# Mutating a nanobody against a Spirosoma pollinicola DUF3887 protein

The target is a DUF3887 domain-containing protein from Spirosoma pollinicola.

Target sequence: MNHTTLFLIAGLLAHVAQAQTFRASATNSKLDSLAKLAQRFTNNNQPDSLYALMGDDFKKAISMNRVKQVLRGINKEAGEWISLESQAVTGGVAHYKAVFKLMSFNFYISQDKQGKIYTYLFKPL

Starting nanobody, numbered sequentially along the chain: QVQLQESGGGLVQPGGSLRLSCAASGSPINIYNMGWYRQPPGKQREWVATINGYGSIGYADSVKGRFAISRDNAKNTVYLQMNDLKPEDTAVYYCNALWPINESWGQGTQVTVSS

Folding the sequences together gives this model.
Amino acid sequence: MNHTTLFLIAGLLAHVAQAQTFRASATNSKLDSLAKLAQRFTNNNQPDSLYALMGDDFKKAISMNRVKQVLRGINKEAGEWISLESQAVTGGVAHYKAVFKLMSFNFYISQDKQGKIYTYLFKPL
Amino acid sequence: QVQLQESGGGLVQPGGSLRLSCAASGSPINIYNMGWYRQPPGKQREWVATINGYGSIGYADSVKGRFAISRDNAKNTVYLQMNDLKPEDTAVYYCNALWPINESWGQGTQVTVSS
Repeated sequence: MNHTTLFLIAGLLAHVAQAQTFRASATNSKLDSLAKLAQRFTNNNQPDSLYALMGDDFKKAISMNRVKQVLRGINKEAGEWISLESQAVTGGVAHYKAVFKLMSFNFYISQDKQGKIYTYLFKPL
Repeated sequence: QVQLQESGGGLVQPGGSLRLSCAASGSPINIYNMGWYRQPPGKQREWVATINGYGSIGYADSVKGRFAISRDNAKNTVYLQMNDLKPEDTAVYYCNALWPINESWGQGTQVTVSS
């Protein structure tokens, strides 16, 4: 975890398996709602609101200032977050293709028992 | 940053069993979303099983009922018990740790199911 800028990691793409299931329609309505709120708060430059979606365990590891830094980096390098394209839900983790103006990512989000963000990860396609 | 080391792979006949281990260091794993993935020859890496930070478990349909994921927090280790192995289970198996904004992978362990 060398890059503290840091909803992005340098590494190979992690793809969830789709061989035996048509997961293109698989969704989780709570995770969809969280992901859409995160998209809105990112686009509106609302890091405080985005941080409020994150759970207590997440916040023990990731500070508000770190979230602000990552939002500035995404805005600068990727531009507007245009869409979330559902790919799969596996092991309680929703996977989307997150399409930004200048680039796209694999996006992974999960929630804790209180419905707050537990994991929040962007990876290169 | 958590570091992961898989072990327990090998050559086994169809119908046999193997137990994979994923030893973690650098951070306690009890809070991580821990998973097993596999990459069959010439194919993309695919999800196998997950045990999350609060103990919920999920499996890919192709392994459900045959594979069991478990976690021993005291040993900082995740296991994959693989029973009734089939030739299509042949792959490099990878351990994965995901939390909160990062993903770590082990180096992989080869599992070969062949007569």

All structures and binding changes described here come from computational prediction, with nothing measured at the bench.

## Round 1: Tyr54 to Ser

Changing Tyr54 to Ser in the nanobody's CDR2 is predicted to weaken binding sharply. The tyrosine rests against the target's Asp112 and Lys113, whereas the serine variant cannot be placed reliably on the target. Serine keeps a hydroxyl but loses the ring, which probably supplies the reach and surface this contact needs. Tyr54 stays.

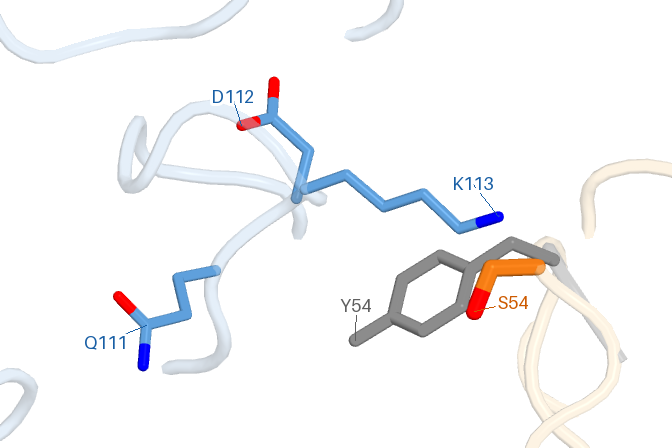
Tyr54 to Ser, laid onto the earlier design's pose, with the old side chain in gray, the new one in orange and target residues Gln111, Asp112 and Lys113 in blue. These views use one predicted model apiece and draw its polar contacts as dashes; the discussion ignores those that don't recur across predictions.

## Round 2: Tyr54 to Asn

Tyr54 to Asn also brings a large predicted loss of binding. Asparagine could in principle hydrogen-bond to the target's Asp112 or Lys113, but no dependable complex emerges. Polarity alone seems a poor substitute for the ring, and the starting sequence remains the working design.

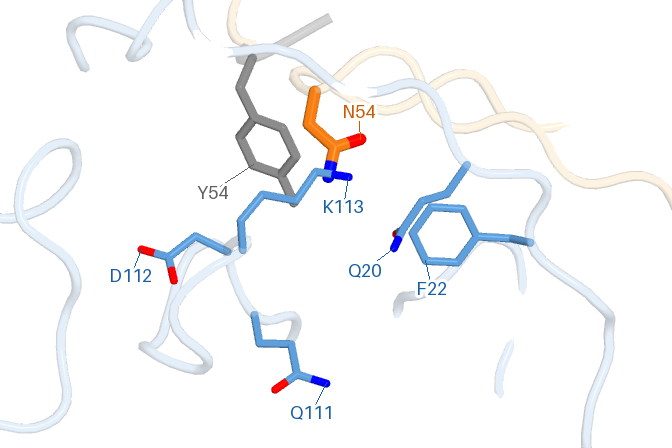
Tyr54 to Asn, shown with target residues including Gln111, Asp112 and Lys113.

## Round 3: Ile31 to Lys

In CDR1, Ile31 to Lys is predicted to strengthen binding. Isoleucine lies against Asp57, on a target helix, while its backbone hydrogen-bonds to the target's Tyr118. Lysine keeps both interactions and adds a salt bridge to Asp57, a sensible pairing for an acidic neighbor.

The nanobody also repositions, and its Asn33 gains hydrogen bonds to the target's Ser110 and Thr119, so the benefit may extend beyond the charge pair. Lys31 enters the working design.

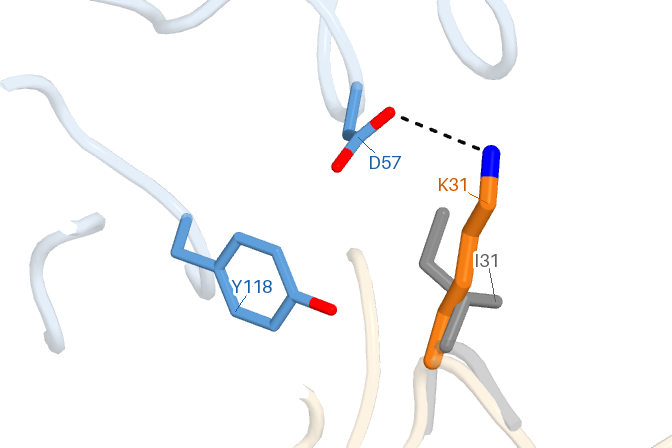
Ile31 to Lys, shown with the target's Asp57 and Tyr118.

## Round 4: Asn33 to Tyr

Predicted binding is about the same after mutating Asn33 to Tyr in CDR1. The hydrogen bonds to the target's Ser110 and Thr119 give way to ring contacts with its Val93, Ser110 and Tyr118, and the binding orientation adjusts. The added packing may roughly repay the lost polar interactions. Asn33 is retained.

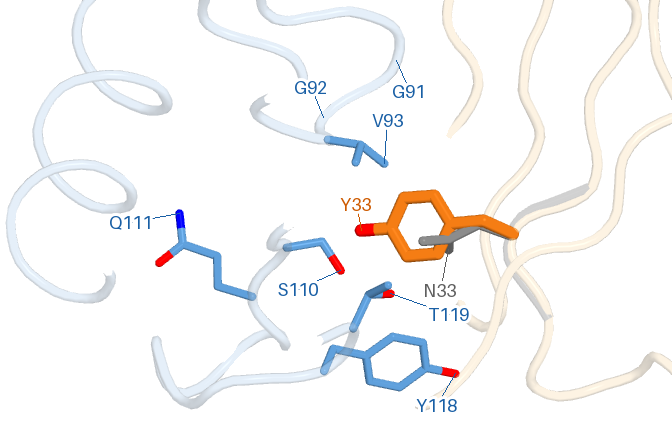
Asn33 to Tyr, with the old binder laid onto the new pose, near target residues including Val93, Ser110, Tyr118 and Thr119.

## Round 5: Lys31 to Trp

Lys31 to Trp is predicted to weaken binding greatly. Tryptophan cannot form lysine's salt bridge to the target's Asp57, and the variant has no convincing bound arrangement. Lost charge is unlikely to be the whole reason, since uncharged isoleucine supports a complex here. The broad, rigid indole may be hard to fit beside the target's Asp57 and Tyr118. The working design keeps Lys31.

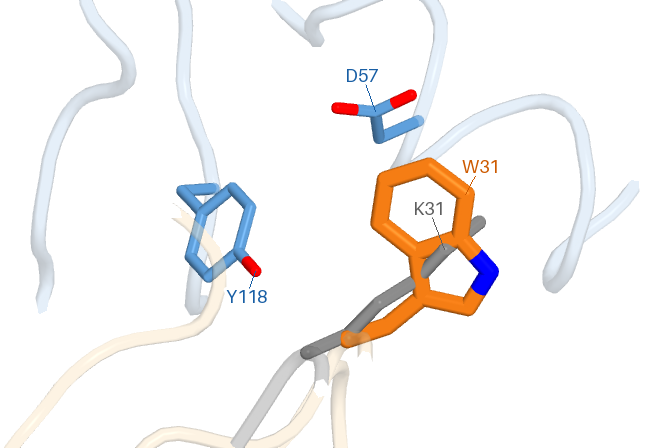
Lys31 to Trp, shown with the target's Asp57 and Tyr118.

## Round 6: Gly58 to Ser

Stronger binding is predicted when the nanobody's Gly58 is mutated to Ser. This CDR2 glycine has no consistent contact with the target, and serine only grazes Gly91 in a target loop. Meanwhile, the nanobody's Asn33 loses its hydrogen bonds to the target's Ser110 and Thr119.

These contacts do not explain the gain, although replacing a flexible glycine might steady CDR2. Ser58 is carried forward alongside Lys31.

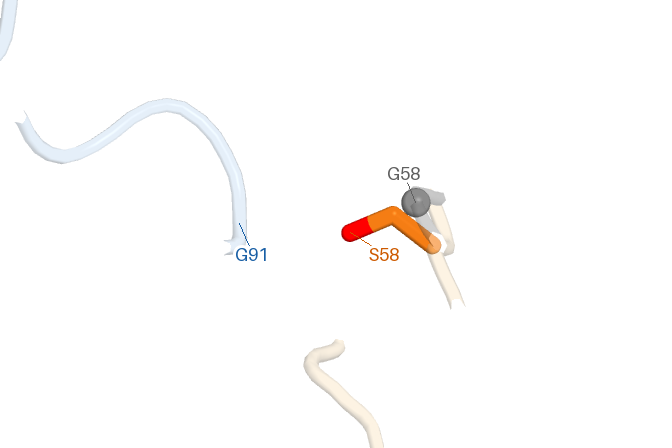
Gly58 to Ser, shown with the target's Gly91.

## Round 7: Pro100 to Lys

The CDR3 mutation Pro100 to Lys is predicted to weaken binding severely. Proline nestles against the target's Phe58 and Ile62, and its backbone hydrogen-bonds to the backbone of Tyr120 on a target strand. With lysine, the nanobody's placement becomes uncertain. A flexible, charged chain is probably a poor replacement for a ring on this hydrophobic patch. Pro100 stays.

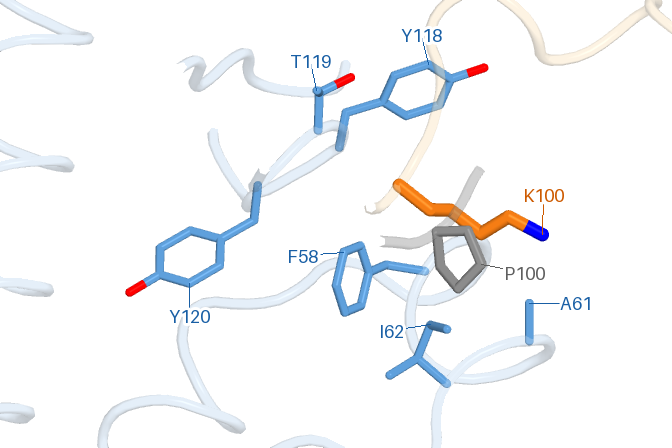
Pro100 to Lys, shown with target residues including Phe58, Ile62 and Tyr120.

## Round 8: Thr50 to Glu

Thr50 to Glu, in CDR2, leaves predicted binding essentially unchanged. Glutamate preserves threonine's contact with the target's Gly91 and adds a hydrogen bond to the backbone of neighboring Gly92. The nanobody's Leu98 also trades the target's Leu121 for Tyr108. The cost of taking a carboxylate out of water may cancel the new bond, and the mutation is not adopted.

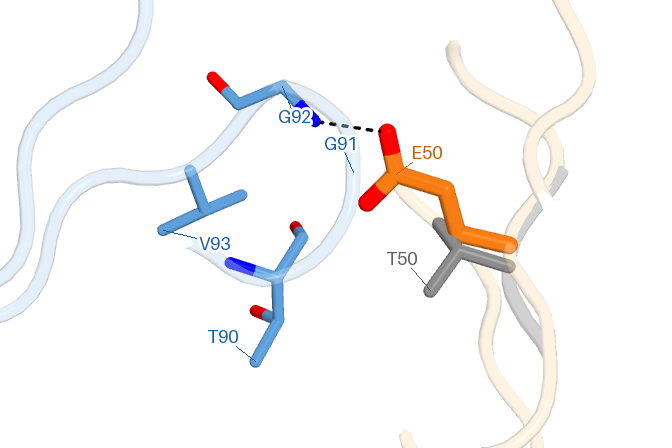
Thr50 to Glu, shown with the target's Thr90, Gly91, Gly92 and Val93.

## Round 9: Asn33 to Leu

Mutating Asn33 to Leu is predicted to weaken binding. In the current working design, asparagine hydrogen-bonds to the backbone of the target's Gly91. Leucine is similar in size but has no polar group, and it merely brushes the target's Gly91, Val93 and Ser110. Unlike tyrosine in round 4, it seems to surrender hydrogen bonding without gaining enough packing in return. Asn33 remains.

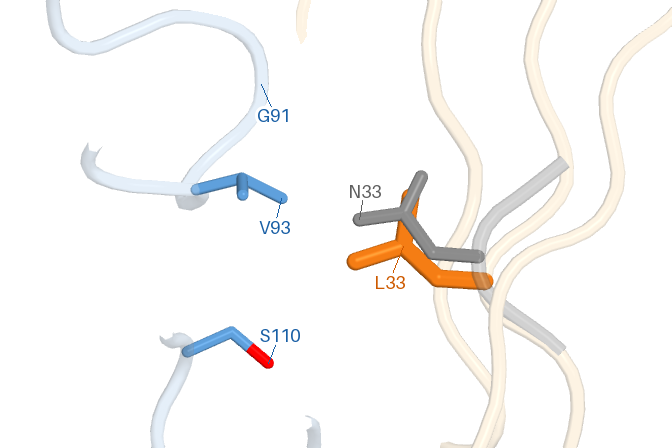
Asn33 to Leu, shown with the target's Gly91, Val93 and Ser110.

## Round 10: Pro100 to Glu

With Pro100 changed to Glu, predicted binding falls steeply. No trustworthy complex replaces the one in which proline meets the target's Phe58 and Ile62 and pairs with the Tyr120 backbone. Since both charges fare badly, the likely problem is putting a flexible, charged side chain on this nonpolar surface, whatever its sign. The working design is unchanged.

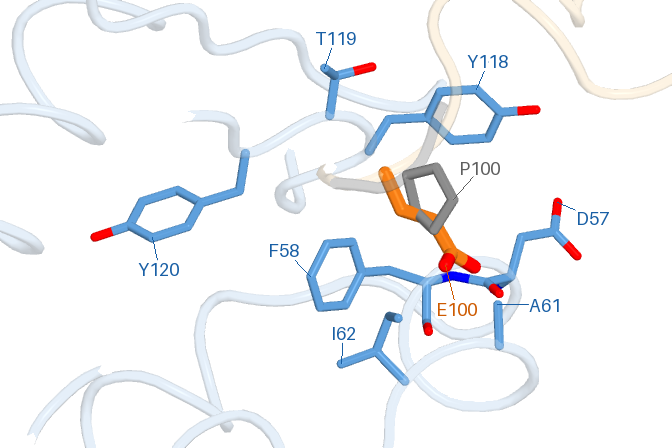
Pro100 to Glu, laid onto the earlier design's pose, near target residues including Asp57, Phe58, Ile62 and Tyr120.

## Round 11: Trp99 to Gly

Trp99 to Gly, in CDR3, is predicted to strengthen binding. Tryptophan covers the target's Asp57, Ala61 and Tyr118 and hydrogen-bonds to the Tyr118 backbone. Glycine gives these up and instead makes a backbone hydrogen bond to the target's Thr119.

The nanobody settles into a new position, where its Pro100 reaches the target's Ala61 and Tyr118 and its Tyr54 hydrogen-bonds to Asp57. In exchange, its Pro100 and Ile101 leave the target's Ile62, and its Leu98 leaves Leu121. Despite its many contacts, the indole may have been keeping its neighbors from a better fit. Gly99 joins Lys31 and Ser58 in the working design.

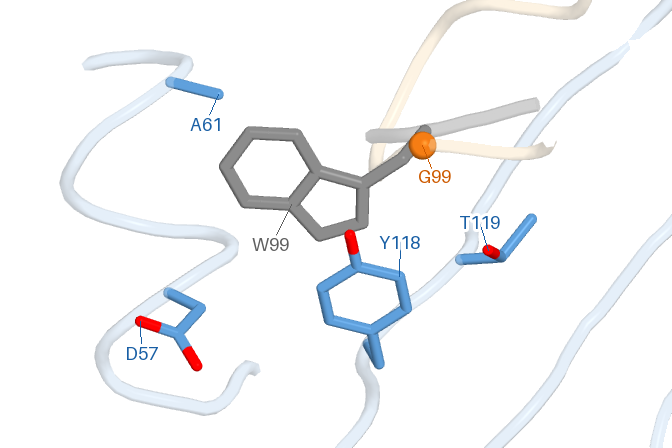
Trp99 to Gly, shown with the target's Asp57, Ala61, Tyr118 and Thr119.

## Round 12: Pro100 to His

Little change in binding is predicted for Pro100 to His. Histidine keeps proline's contacts with the target's Phe58 and Tyr118 and the backbone bond to Tyr120. It exchanges the target's Ala61 for Asp57 and adds a hydrogen bond to the Tyr118 backbone. As the nanobody moves, its Ile101 regains the target's Ile62, but its Lys31 stops resting against Asp57.

A compact ring appears able to stand in for proline, though the room left by Gly99 may help: lysine and glutamate were tried beside Trp99. Pro100 is kept.

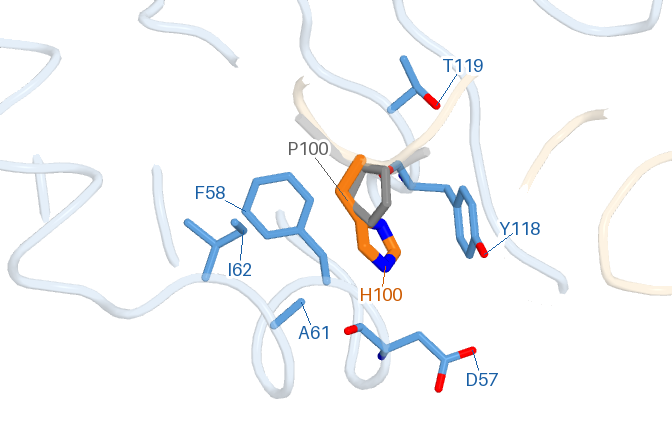
Pro100 to His, with the old binder laid onto the new pose, near target residues including Asp57, Phe58, Ala61 and Tyr118.

## Round 13: Ile101 to Thr

Ile101 to Thr, in CDR3, is predicted to be roughly neutral for binding. Isoleucine touches the target's Phe58, while threonine touches both Phe58 and Ile62. Threonine is likewise branched near the backbone and retains a methyl group, which may be all this contact requires. Ile101 stays in the working design.

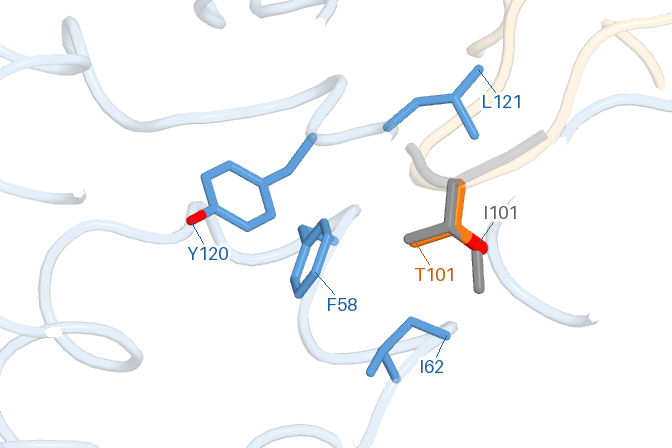
Ile101 to Thr, with the old binder laid onto the new pose, near the target's Phe58, Ile62, Tyr120 and Leu121.

## Round 14: Gly53 to His

Mutating Gly53 to His in CDR2 makes no appreciable difference to predicted binding. Where glycine has no lasting contact, histidine meets the target's Asp112 and Tyr118, and the nanobody's Ile101 picks up the target's Ala61. However, the nanobody's Tyr54 loses its hydrogen bond to Asp57 and its contact with Tyr118, and Lys31 no longer lies against Asp57. The new ring seems to compete for a surface its neighbors already use. Gly53 is retained.

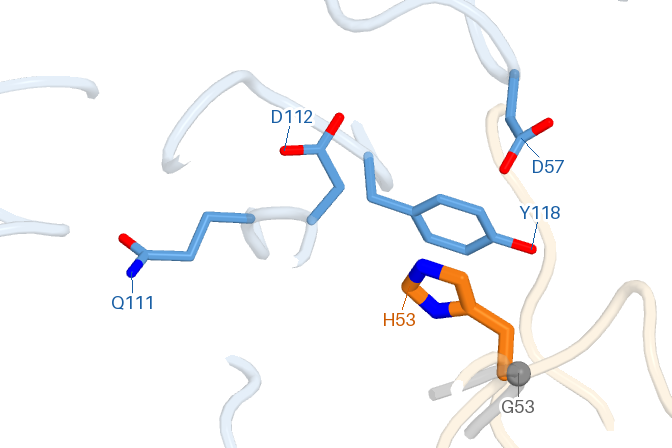
Gly53 to His, shown with the target's Asp57, Gln111, Asp112 and Tyr118.

## Round 15: Leu98 to Ile

Predicted binding holds about level with Leu98 changed to Ile in CDR3. Both isomers contact the target's Thr119, but isoleucine touches Tyr108 in place of Val93. The nanobody's Asn33 takes up the contact with Val93, and its Glu103 gains packing and a hydrogen bond with Tyr108. This strand surface appears to accept either aliphatic shape. The working design keeps Leu98.

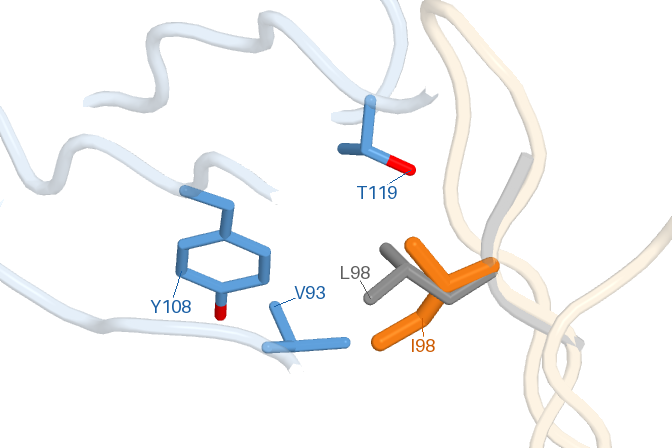
Leu98 to Ile, with the old binder laid onto the new pose, near the target's Val93, Tyr108 and Thr119.

## Round 16: Pro100 to Gly

Pro100 to Gly is predicted to weaken binding drastically. The ring that sits against the target's Phe58, Ala61 and Tyr118 is gone, and no reliable binding mode is found. Consecutive glycines at nanobody positions 99 and 100 may also leave CDR3 too mobile to hold its backbone against the target's Tyr120. Proline's rigidity cannot be the only consideration, given that histidine is tolerated, so filling the site probably matters too. Pro100 remains.

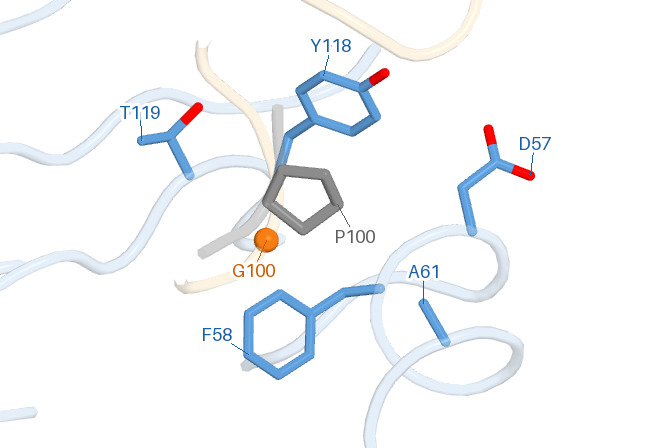
Pro100 to Gly, shown with target residues including Phe58, Ala61 and Tyr118.

## Round 17: Glu103 to Trp

Weaker binding is predicted for Glu103 to Trp in CDR3. Glutamate forms a salt bridge with Lys123 on a target strand, whereas tryptophan leans against the target's Tyr108. The aromatic contact apparently does not make up for the lost charge pair, and Glu103 is kept.

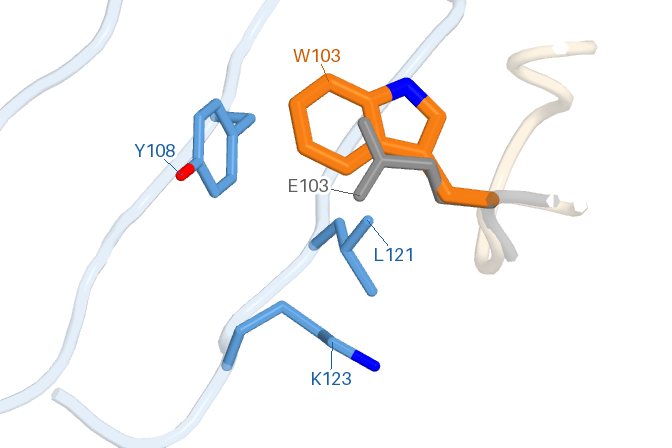
Glu103 to Trp, shown with the target's Tyr108, Leu121 and Lys123.

## Round 18: Tyr54 to Ile

Tyr54 to Ile is predicted to weaken binding by a wide margin. In the working design, tyrosine hydrogen-bonds to the target's Asp57 and lies across Asp112, Lys113 and Tyr118. Isoleucine retains only the Lys113 contact. Taken with serine and asparagine, this suggests that neither a small polar group nor aliphatic bulk can replace the long, flat ring with its hydroxyl tip. Tyr54 stays.

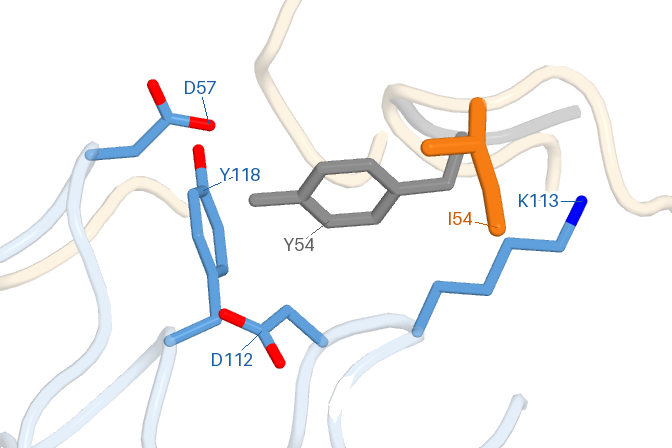
Tyr54 to Ile, shown with the target's Asp57, Asp112, Lys113 and Tyr118.

## The final design

The best design overall carries Ile31 to Lys, Gly58 to Ser and Trp99 to Gly. It is predicted to bind far more strongly than the starting nanobody, and its interface is modelled with confidence.

Final sequence: QVQLQESGGGLVQPGGSLRLSCAASGSPINKYNMGWYRQPPGKQREWVATINGYGSISYADSVKGRFAISRDNAKNTVYLQMNDLKPEDTAVYYCNALGPINESWGQGTQVTVSS

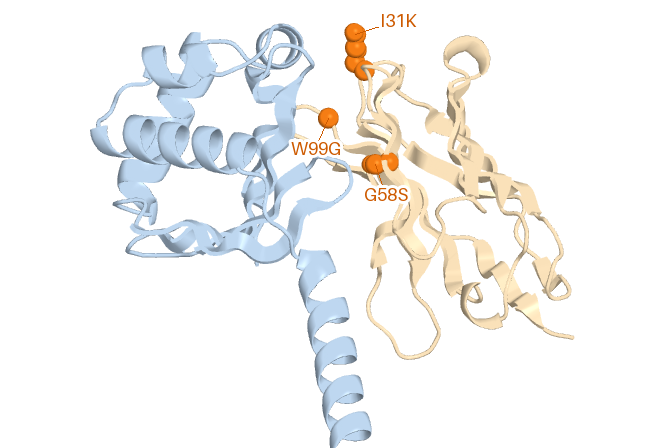
The whole final complex, with the target in pale blue, the binder in pale orange and the side chains that differ from the start as orange spheres.

## What this target wants from a binder

The predictions favor a CDR3 that meets the target's Thr119 and Tyr120 through backbone hydrogen bonds. Glycine suits nanobody position 99 better than tryptophan, and position 100 favors a compact ring, proline or histidine, against the target's Phe58 and Tyr118. The flanking positions are more forgiving, with leucine or isoleucine at 98 and isoleucine or threonine at 101. An acidic residue at 103 complements the target's Lys123.

In CDR2, tyrosine is strongly favored at 54, where it spans the target's Asp57, Asp112, Lys113 and Tyr118. Serine is preferred to glycine at 58, for reasons the contacts leave open. The nanobody's Thr50 and framework Trp47, the latter never varied, cover the target's Thr90 and Gly91 region. In CDR1, lysine is favored at 31 beside the target's Asp57, although the final model shows packing there and a backbone bond to Tyr118 without the earlier salt bridge.

The predictions argue against serine, asparagine or isoleucine at nanobody position 54, against lysine, glutamate or glycine at 100, against tryptophan at 31 or 103, and against leucine at 33. Extra contacts alone do not reliably improve predicted binding, so each side chain is best judged together with what it allows its neighbors to do.